# Designing a minibinder against very short patch repair endonuclease

The target is bacterial very short patch repair endonuclease.

Target sequence: MVDVVDTATRSRMMSGIRGRNTKPEKLIRSLLHRRGFRFRLNVRELPGRPDIVLPRRRAVVFVHGCFWHGHNCALFKWPQTRSEFWREKIARNRLNDAKALAALAAQGWRVAVVWECALRGAQHNPQAVVERLAVWLEDESSAWFEARS

Starting binder: SEEENREMLSDLKDIMEYAMELLHDVENGEISKEEAEKRLKKAMDVLENFKKIKKKKGEEFTEKQQDVVDFIEELKKDIEKALAKQ

Folding the sequences together gives this model.
């Protein structure tokens, strides 16, 4: 691959955008791993292709970007340009998310959703979010977890 | 390639979310004007570099990429407008 910008250069360009150059799902995975949780990635046959799969806990975790998944939170803003196009695109994503959650529940999976607004707000701490998630993972009587701002 | 396009789309989405968070901080007075201008410039410089990459290759953004780029440009204007009120 002959490219003006390689992977390392692209990563450096993005480091200031991501802070420590860590995507939200990678941050959550790292924090869970340090707490002794073990999980699988890239389980393509599961509905919605969850970001993190913990088979021992019968649990999956989605880390959702608030805009792309249409989360009604303080950080969400509708584009004014091509607004009907965006409303349709987001509505389709939300429908697909709902179908995936229902299918996972029907297969007996416990489902967690961590919204990026829980991780990026001025007063929020990813460590605190993962602590709450870890407690939920240990309490197998609960089928649903959500972290949001 | 298809993988390169997915990676660029992911990076563009990160820039978009960075700009959305910045707009929120500006609108709620949680960041100084000087720091907000610095962060906005950083985001726009990265976006400009991605545009230069496409131009050098003789390529255009994919439809999905362009949709995100257009929204980032809208957010830039919103941030600038909000900063003018400070």
């Amino acid at each position: 691959m002959v490219d003006v910008v390689d992977t390392a250069t692209r990563s450096r360009m993005m480091s200031g955008i991501r802070g420590r150059n860590t995507k939200p799902e990678k941050l959550i995975r790292s924090l869970l791993h340090r707490r002794g949780f073990r999980f699988r990635l890239n389980v393509r046959e599961l509905p919605g292709r969850p970001d993190i799969v913990l088979p021992r806990r019968r649990a999956v975790v989605f880390v959702h970007g608030c805009f792309w998944h249409g989360h009604n939170c303080a950080l969400f803003k509708w584009p004014q340009t091509r607004s009907e196009f965006w409303r349709e695109k987001i509505a389709r994503n939300r429908l697909n998310d709902a179908k995936a959650l229902a299918a996972l529940a029907a297969q007996g999976w416990r489902v967690a959703v961590v919204w990026e607004c829980a991780l990026r707000g001025a007063q929020h701490n990813p460590q605190a979010v993962v602590e709450r998630l870890a407690v939920w993972l240990e309490d197998e009587s609960s089928a649903w977890f959500e972290a949001r701002s | 390639s298809e993988e390169e396009n997915r990676e660029m789309l992911s990076d563009l989405k990160d820039i978009m979310e960075y700009a959305m968070e910045l707009l929120h901080d500006v609108e709620n007075g949680e960041i100084s004007k000087e720091e907000a201008e610095k962060r906005l410039k950083k985001a726009m410089d990265v976006l400009e570099n991605f545009k230069k990459i496409k131009k050098k290759k003789g390529e255009e953004f994919t439809e999905k990429q362009q949709d995100v780029v257009d929204f980032i440009e809208e957010l830039k204007k919103d941030i600038e407008k909000a900063l003018a009120k400070q």

Nothing here is measured in a lab: the structures are predicted, and each effect is judged by how a model rates the interface.

## The methionine patch and the aromatic loop

Binder Asp11 lies against target Met14 and forms a salt bridge with target Arg18, while binder Val46 touches target Met13 and Ile17. What happens with Asp11 to Leu and Val46 to Phe?

Result: Predicted affinity falls, and the starting design remains the parent. The mutant has no reliable placement on the target. Lost charge pairing or crowding could be responsible.

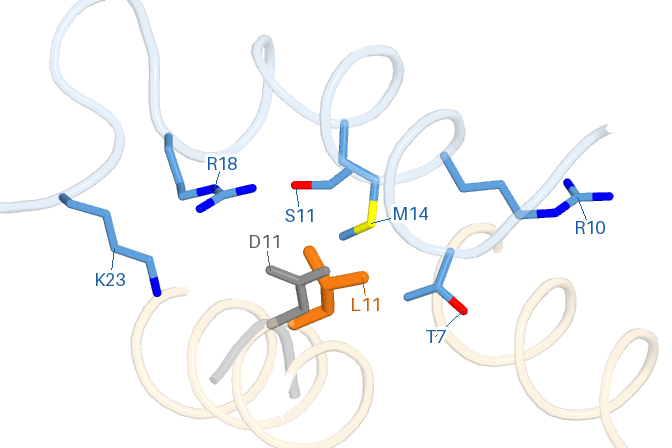
Asp11 to Leu near target Met14 and Arg18, with the old side chain gray, the new one orange and target residues blue. Dashes in these pictures mark polar contacts in a single prediction; some don't hold up in repeat predictions, and the text doesn't count them.

Lys64, on the binder's third helix, has no lasting contact with the target. What does Lys64 to Glu do?

Result: Computed binding holds steady, and the parent stays. Glu64 forms a salt bridge with target Lys89, but exposed charge pairs often gain little over contact with water.

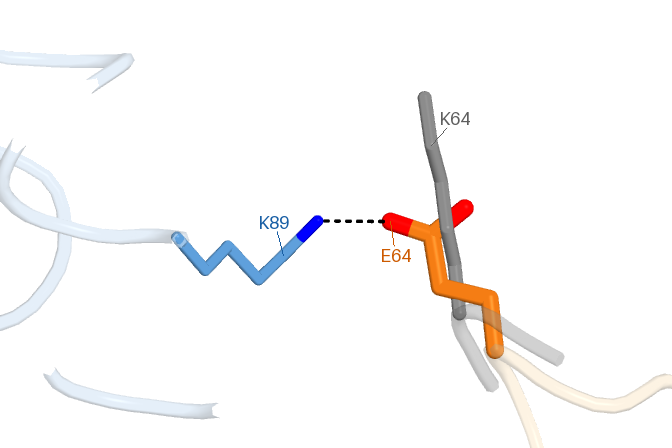
Lys64 to Glu beside target Lys89.

In the binder's first helix, Met16 rests on target Phe67, and Glu17 sits near the similarly charged target Glu116. How do Met16 to Glu and Glu17 to Pro fare?

Result: Computed binding goes down, so both are dropped. The model cannot place the mutant confidently. Glutamate suits an aromatic face poorly, and proline may disrupt the helix.

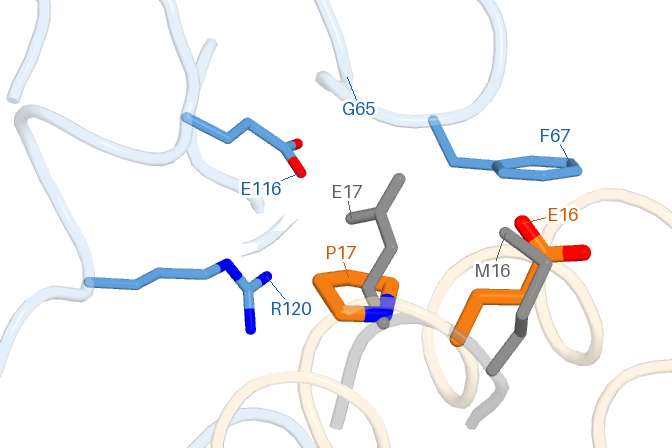
Met16 to Glu and Glu17 to Pro, overlaid on the parent's pose near target Phe67 and Glu116.

Binder Phe50 covers target Met13 and Met14. What if Phe50 to Tyr accompanies Met16 to Glu?

Result: The mutant is set aside as predicted affinity falls, again without a dependable pose. The shared Glu16 is a suspect, though it is never tested alone.

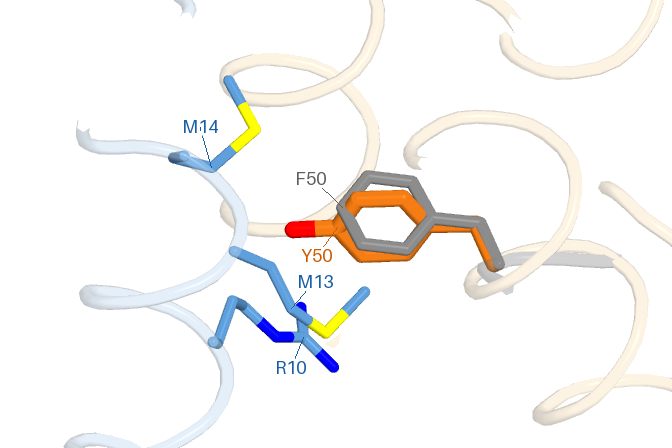
Phe50 to Tyr, overlaid on the parent's pose near target Met13 and Met14.

Ile53, on the binder's second helix, touches target Val5. What comes of Ile53 to Trp?

Result: Predicted affinity is essentially unchanged, leaving the parent in place. Tryptophan still touches Val5, so this edge apparently accepts bulk without rewarding it.

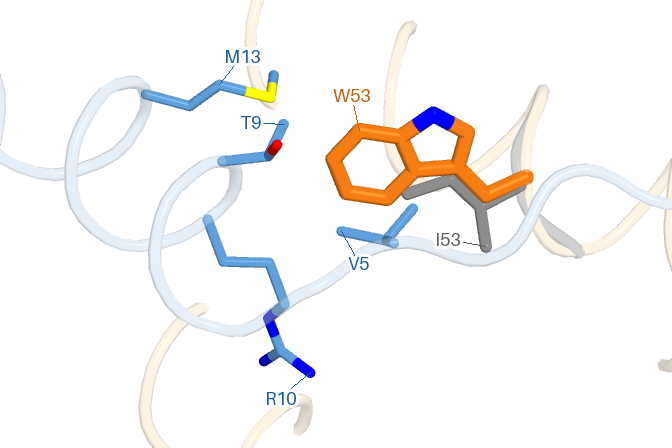
Ile53 to Trp near target Val5 and Arg10, with the old binder overlaid on the new pose.

Binder Phe50 still lies on the two target methionines, and binder Lys64 still lacks a partner. What about Phe50 to Leu with Lys64 to Glu?

Result: Predicted affinity rises, and this mutant becomes the parent. Leu50 meets target Arg10, while Glu64 pairs with target Lys89 and also touches target Trp68. Since Glu64 alone was neutral, the gain may come from leucine or from the combination.

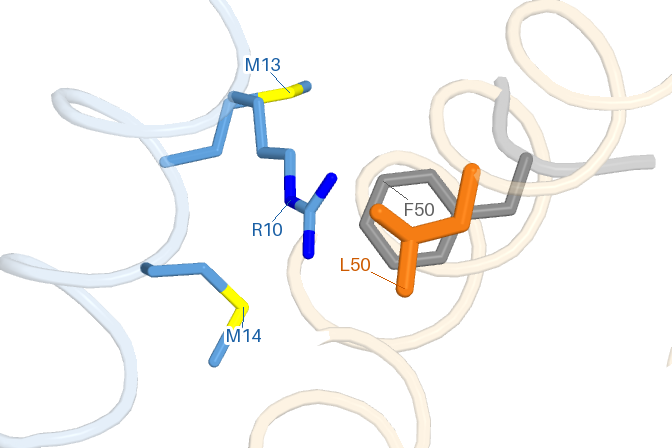
Phe50 to Leu among target Arg10, Met13 and Met14.

## The first helix and its neighbours

Binder Tyr18 leans on target Ile17, and binder Met20 spans target Phe67, Phe76 and Lys77. What follows from Tyr18 to Arg and Met20 to Leu?

Result: Computed binding goes up, and both substitutions are carried forward. Binder Arg18 touches target Ile17 and Arg18 and forms a salt bridge with target Glu116. Leu20 keeps only the Phe67 contact. Arginine plausibly helps by offsetting an acidic spot, but neither substitution is isolated.

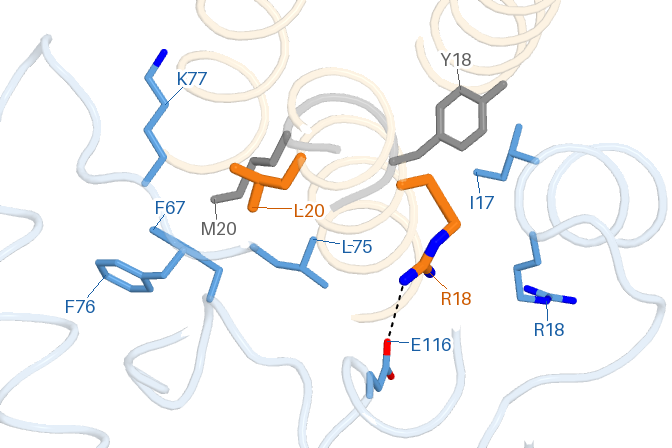
Tyr18 to Arg and Met20 to Leu near target Ile17, Arg18, Phe67 and Glu116.

Binder Val46 now touches target Met13, and binder Leu50 touches target Arg10. How does the interface respond to Val46 to Ile and Leu50 to Asn?

Result: Predicted affinity falls, and the parent is retained. Ile46 extends to target Met14 and Ile17, but Asn50 only grazes Arg10. A polar group may be unwelcome in this greasy patch.

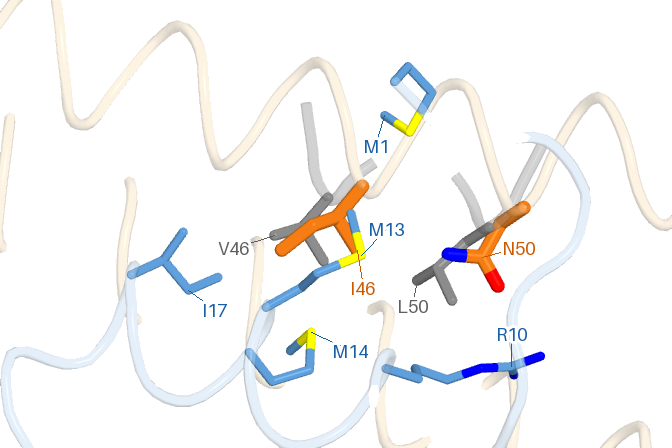
Val46 to Ile and Leu50 to Asn near target Arg10, Met13, Met14 and Ile17.

Binder Lys13 lies on target Trp68. Binder Asp14 touches target Met14 and forms a salt bridge with target Arg18. What is the effect of Lys13 to Ala and Asp14 to Asn?

Result: Computed binding goes down steeply, and neither is kept. Ala13 still reaches Trp68, but Asn14 loses the bridge and merely brushes the target. Either missing charge could matter.

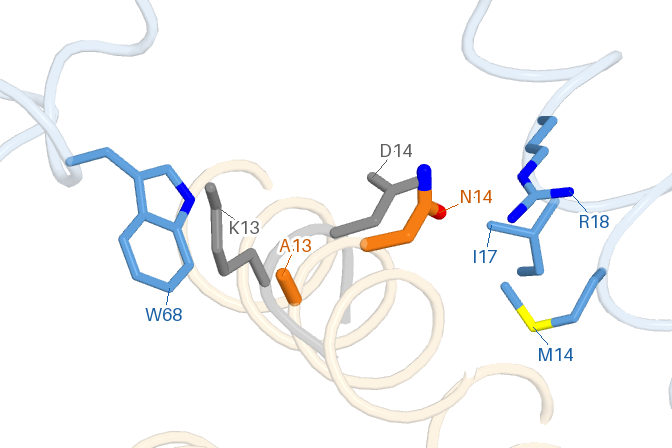
Lys13 to Ala and Asp14 to Asn near target Met14, Arg18 and Trp68.

## The loop around Gln80 and the Trp68 face

Binder Asp45 skims target Met13. Binder Glu74 lies against target Pro79 and Gln80 and hydrogen-bonds to the backbone of Gln80 and Thr81. What do Asp45 to Thr and Glu74 to Met bring?

Result: Predicted affinity falls sharply, so the parent stands. Thr45 has no stable contact, and Met74 simply rests against Thr81. The lost hydrogen bonds are the likelier cause, since methionine cannot replace a carboxylate.

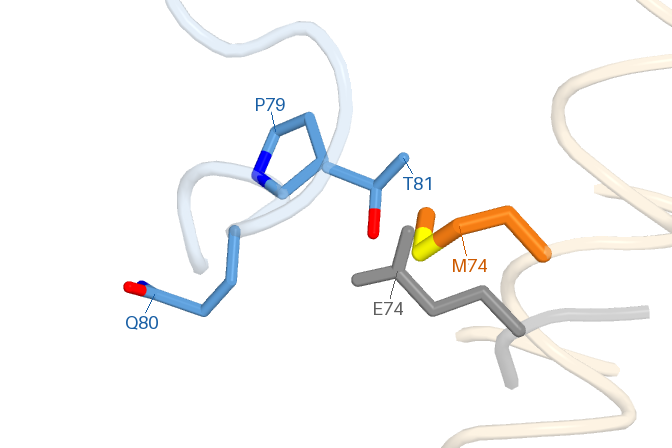
Glu74 to Met beside target Pro79, Gln80 and Thr81.

Back at target Trp68, binder Lys13 lies against the ring. What does Lys13 to Glu do alone?

Result: This substitution sends computed binding far down and is discarded. Glu13 still touches Trp68, while binder Leu9 loses that contact. Tryptophan's electron-rich face favors positive charge, which could explain both this mutant and the alanine one.

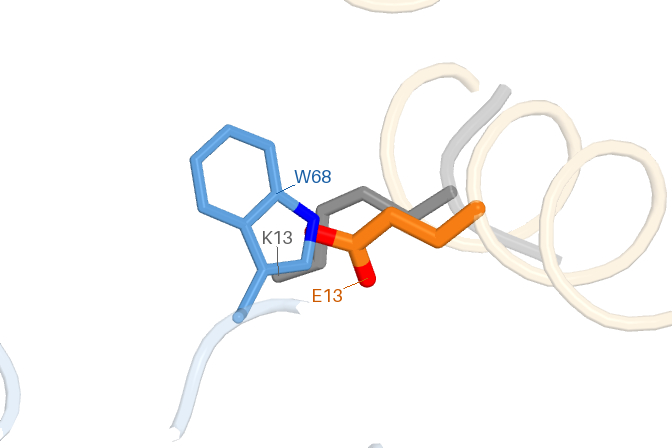
Lys13 to Glu against target Trp68.

## Around Phe67 and Glu116

Binder Leu20 contacts target Phe67. What happens with Leu20 to Phe?

Result: Predicted affinity falls, and leucine stays. Phe20 also reaches target Phe76 and Pro79, but the binder shifts and loses contacts elsewhere. The rigid ring may fit less easily than leucine or methionine.

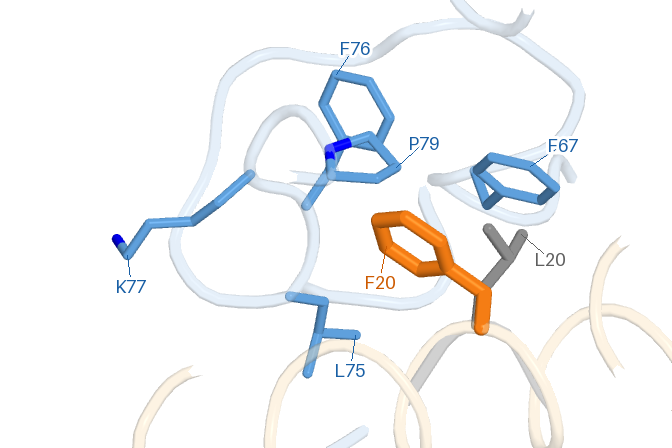
Leu20 to Phe near target Phe67, Phe76 and Pro79, with the old binder overlaid on the new pose.

Binder Glu17 now touches target Gly65 and hydrogen-bonds to the backbone of target Cys66 and Phe67. How does Glu17 to Asp compare?

Result: Computed binding goes up, making this mutant the parent. Yet Asp17 loses those contacts and sits near the negative target Glu116. The contacts do not explain the gain.

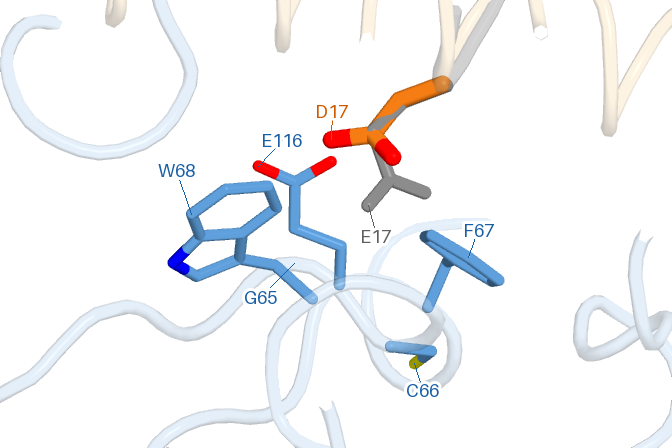
Glu17 to Asp near target Gly65, Cys66, Phe67 and Glu116.

## Across the binder's helices

Binder Leu50 rests on target Arg10. What does the reversal, Leu50 to Phe, do?

Result: Predicted affinity stays level, and the parent keeps leucine. Phe50 returns to target Met13 and Met14. Either hydrophobic residue seems to serve here, so leucine alone cannot be credited with the earlier gain.

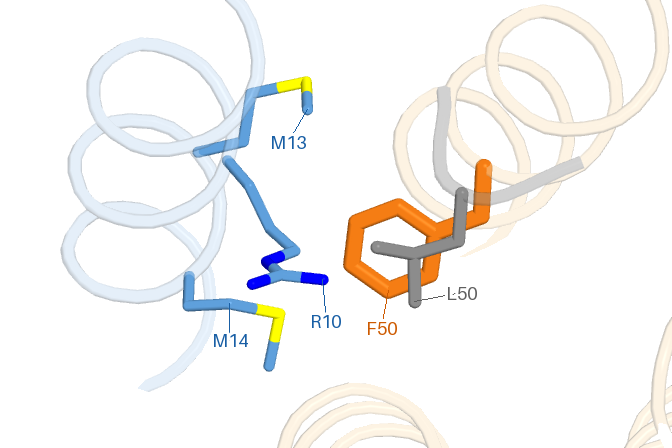
Leu50 to Phe among target Arg10, Met13 and Met14.

Binder Glu21 touches target Leu75 and Arg120 near the acidic Glu116, and binder Val68 touches target Trp68. What about Glu21 to Thr with Val68 to Ile?

Result: Computed binding shows no real change, and the pair is not adopted. Thr21 retains Arg120 and Ile68 retains Trp68. Relief from charge repulsion may be offset by binder Arg18 losing its bridge to Glu116.

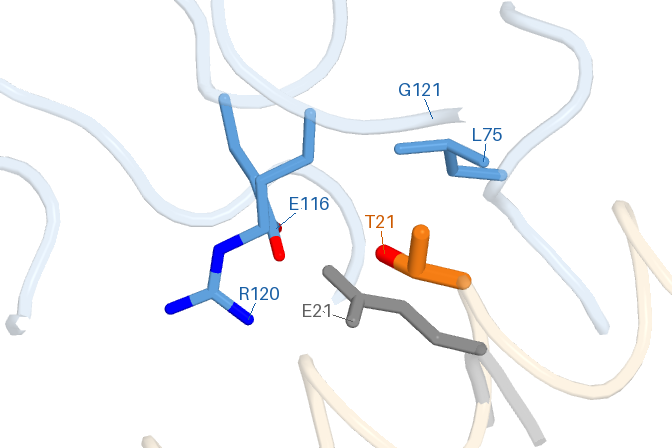
Glu21 to Thr near target Leu75, Glu116 and Arg120.

Binder Leu9 sits on target Trp68, and binder Ser10 hydrogen-bonds to target Lys23. Where do Leu9 to Asn and Ser10 to Gly lead?

Result: A large fall in predicted affinity leaves the parent in place. Neither new residue holds a contact. Trp68 loses hydrophobic cover, and glycine may also loosen the helix.

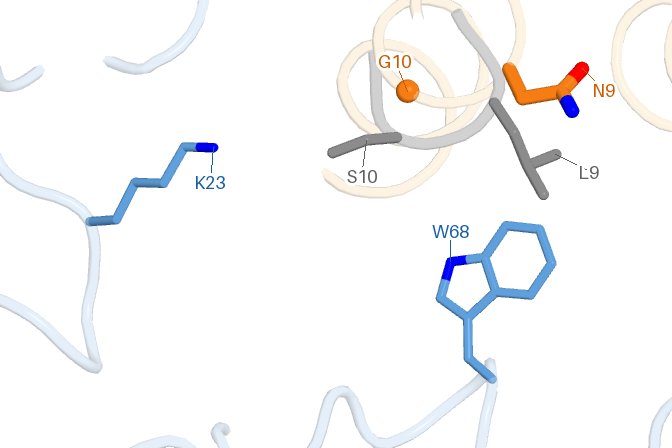
Leu9 to Asn and Ser10 to Gly near target Lys23 and Trp68.

Binder Asp14 pairs with target Arg18, while binder Phe71 lies against target Phe67 and Pro79. What do Asp14 to Ser and Phe71 to Val do?

Result: Computed binding goes down, and both are dropped. Ser14 offers Arg18 a hydrogen bond in place of the salt bridge. The binder shifts, with Val71 touching target Phe67, Trp68, Trp86 and Lys89. Losing either the charge or the ring could be the cause.

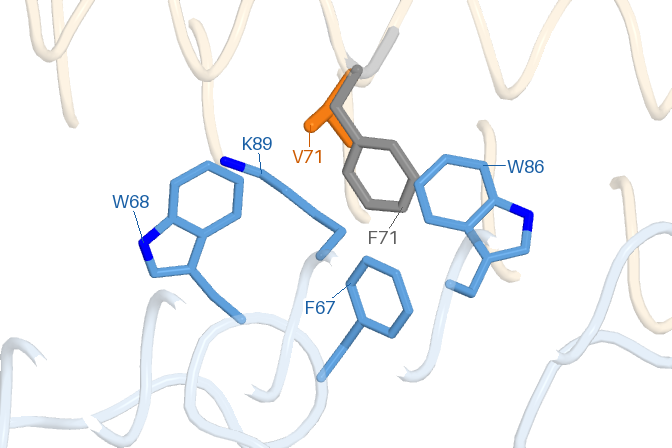
Phe71 to Val near target Phe67, Trp68, Trp86 and Lys89, with the old binder overlaid on the new pose.

## What this target wants

The best design carries Glu17 to Asp, Tyr18 to Arg, Met20 to Leu, Phe50 to Leu and Lys64 to Glu. Its modelled interface is confident, and its predicted affinity is far above the start's.

Best binder: SEEENREMLSDLKDIMDRALELLHDVENGEISKEEAEKRLKKAMDVLENLKKIKKKKGEEFTEEQQDVVDFIEELKKDIEKALAKQ

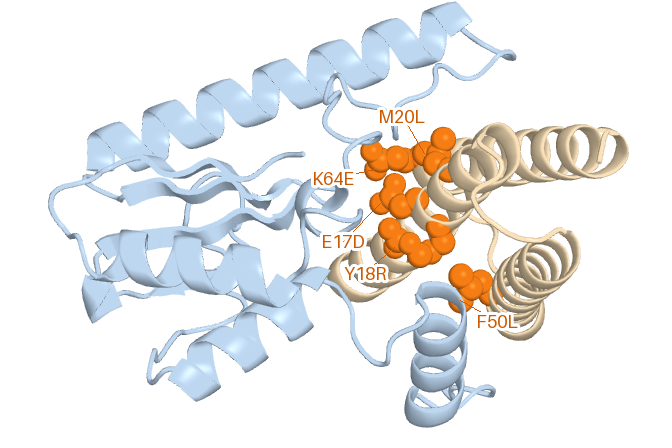
The final complex, with the target pale blue, the binder pale orange and side chains that differ from the start as orange spheres.

The predictions favor hydrophobic cover for target Phe67 and Trp68, supplied by binder Leu9, Met16, Leu20 and Phe71, with a positive Lys13 against Trp68. They also favor binder Asp14 facing target Arg18, Glu74 gripping the target's Gln80 and Thr81 backbone, and Asp17 and Arg18 near target Glu116. Binder position 50 accepts leucine or phenylalanine, and position 53 tolerates extra bulk.

The clearest single-position preferences are lysine over glutamate at 13, aspartate over glutamate at 17 and leucine over phenylalanine at 20. The rest lean largely on paired substitutions. On that evidence, the predictions disfavor polar replacements in the hydrophobic patches, removal of the acids at 14 and 74, and proline or glycine within the first helix.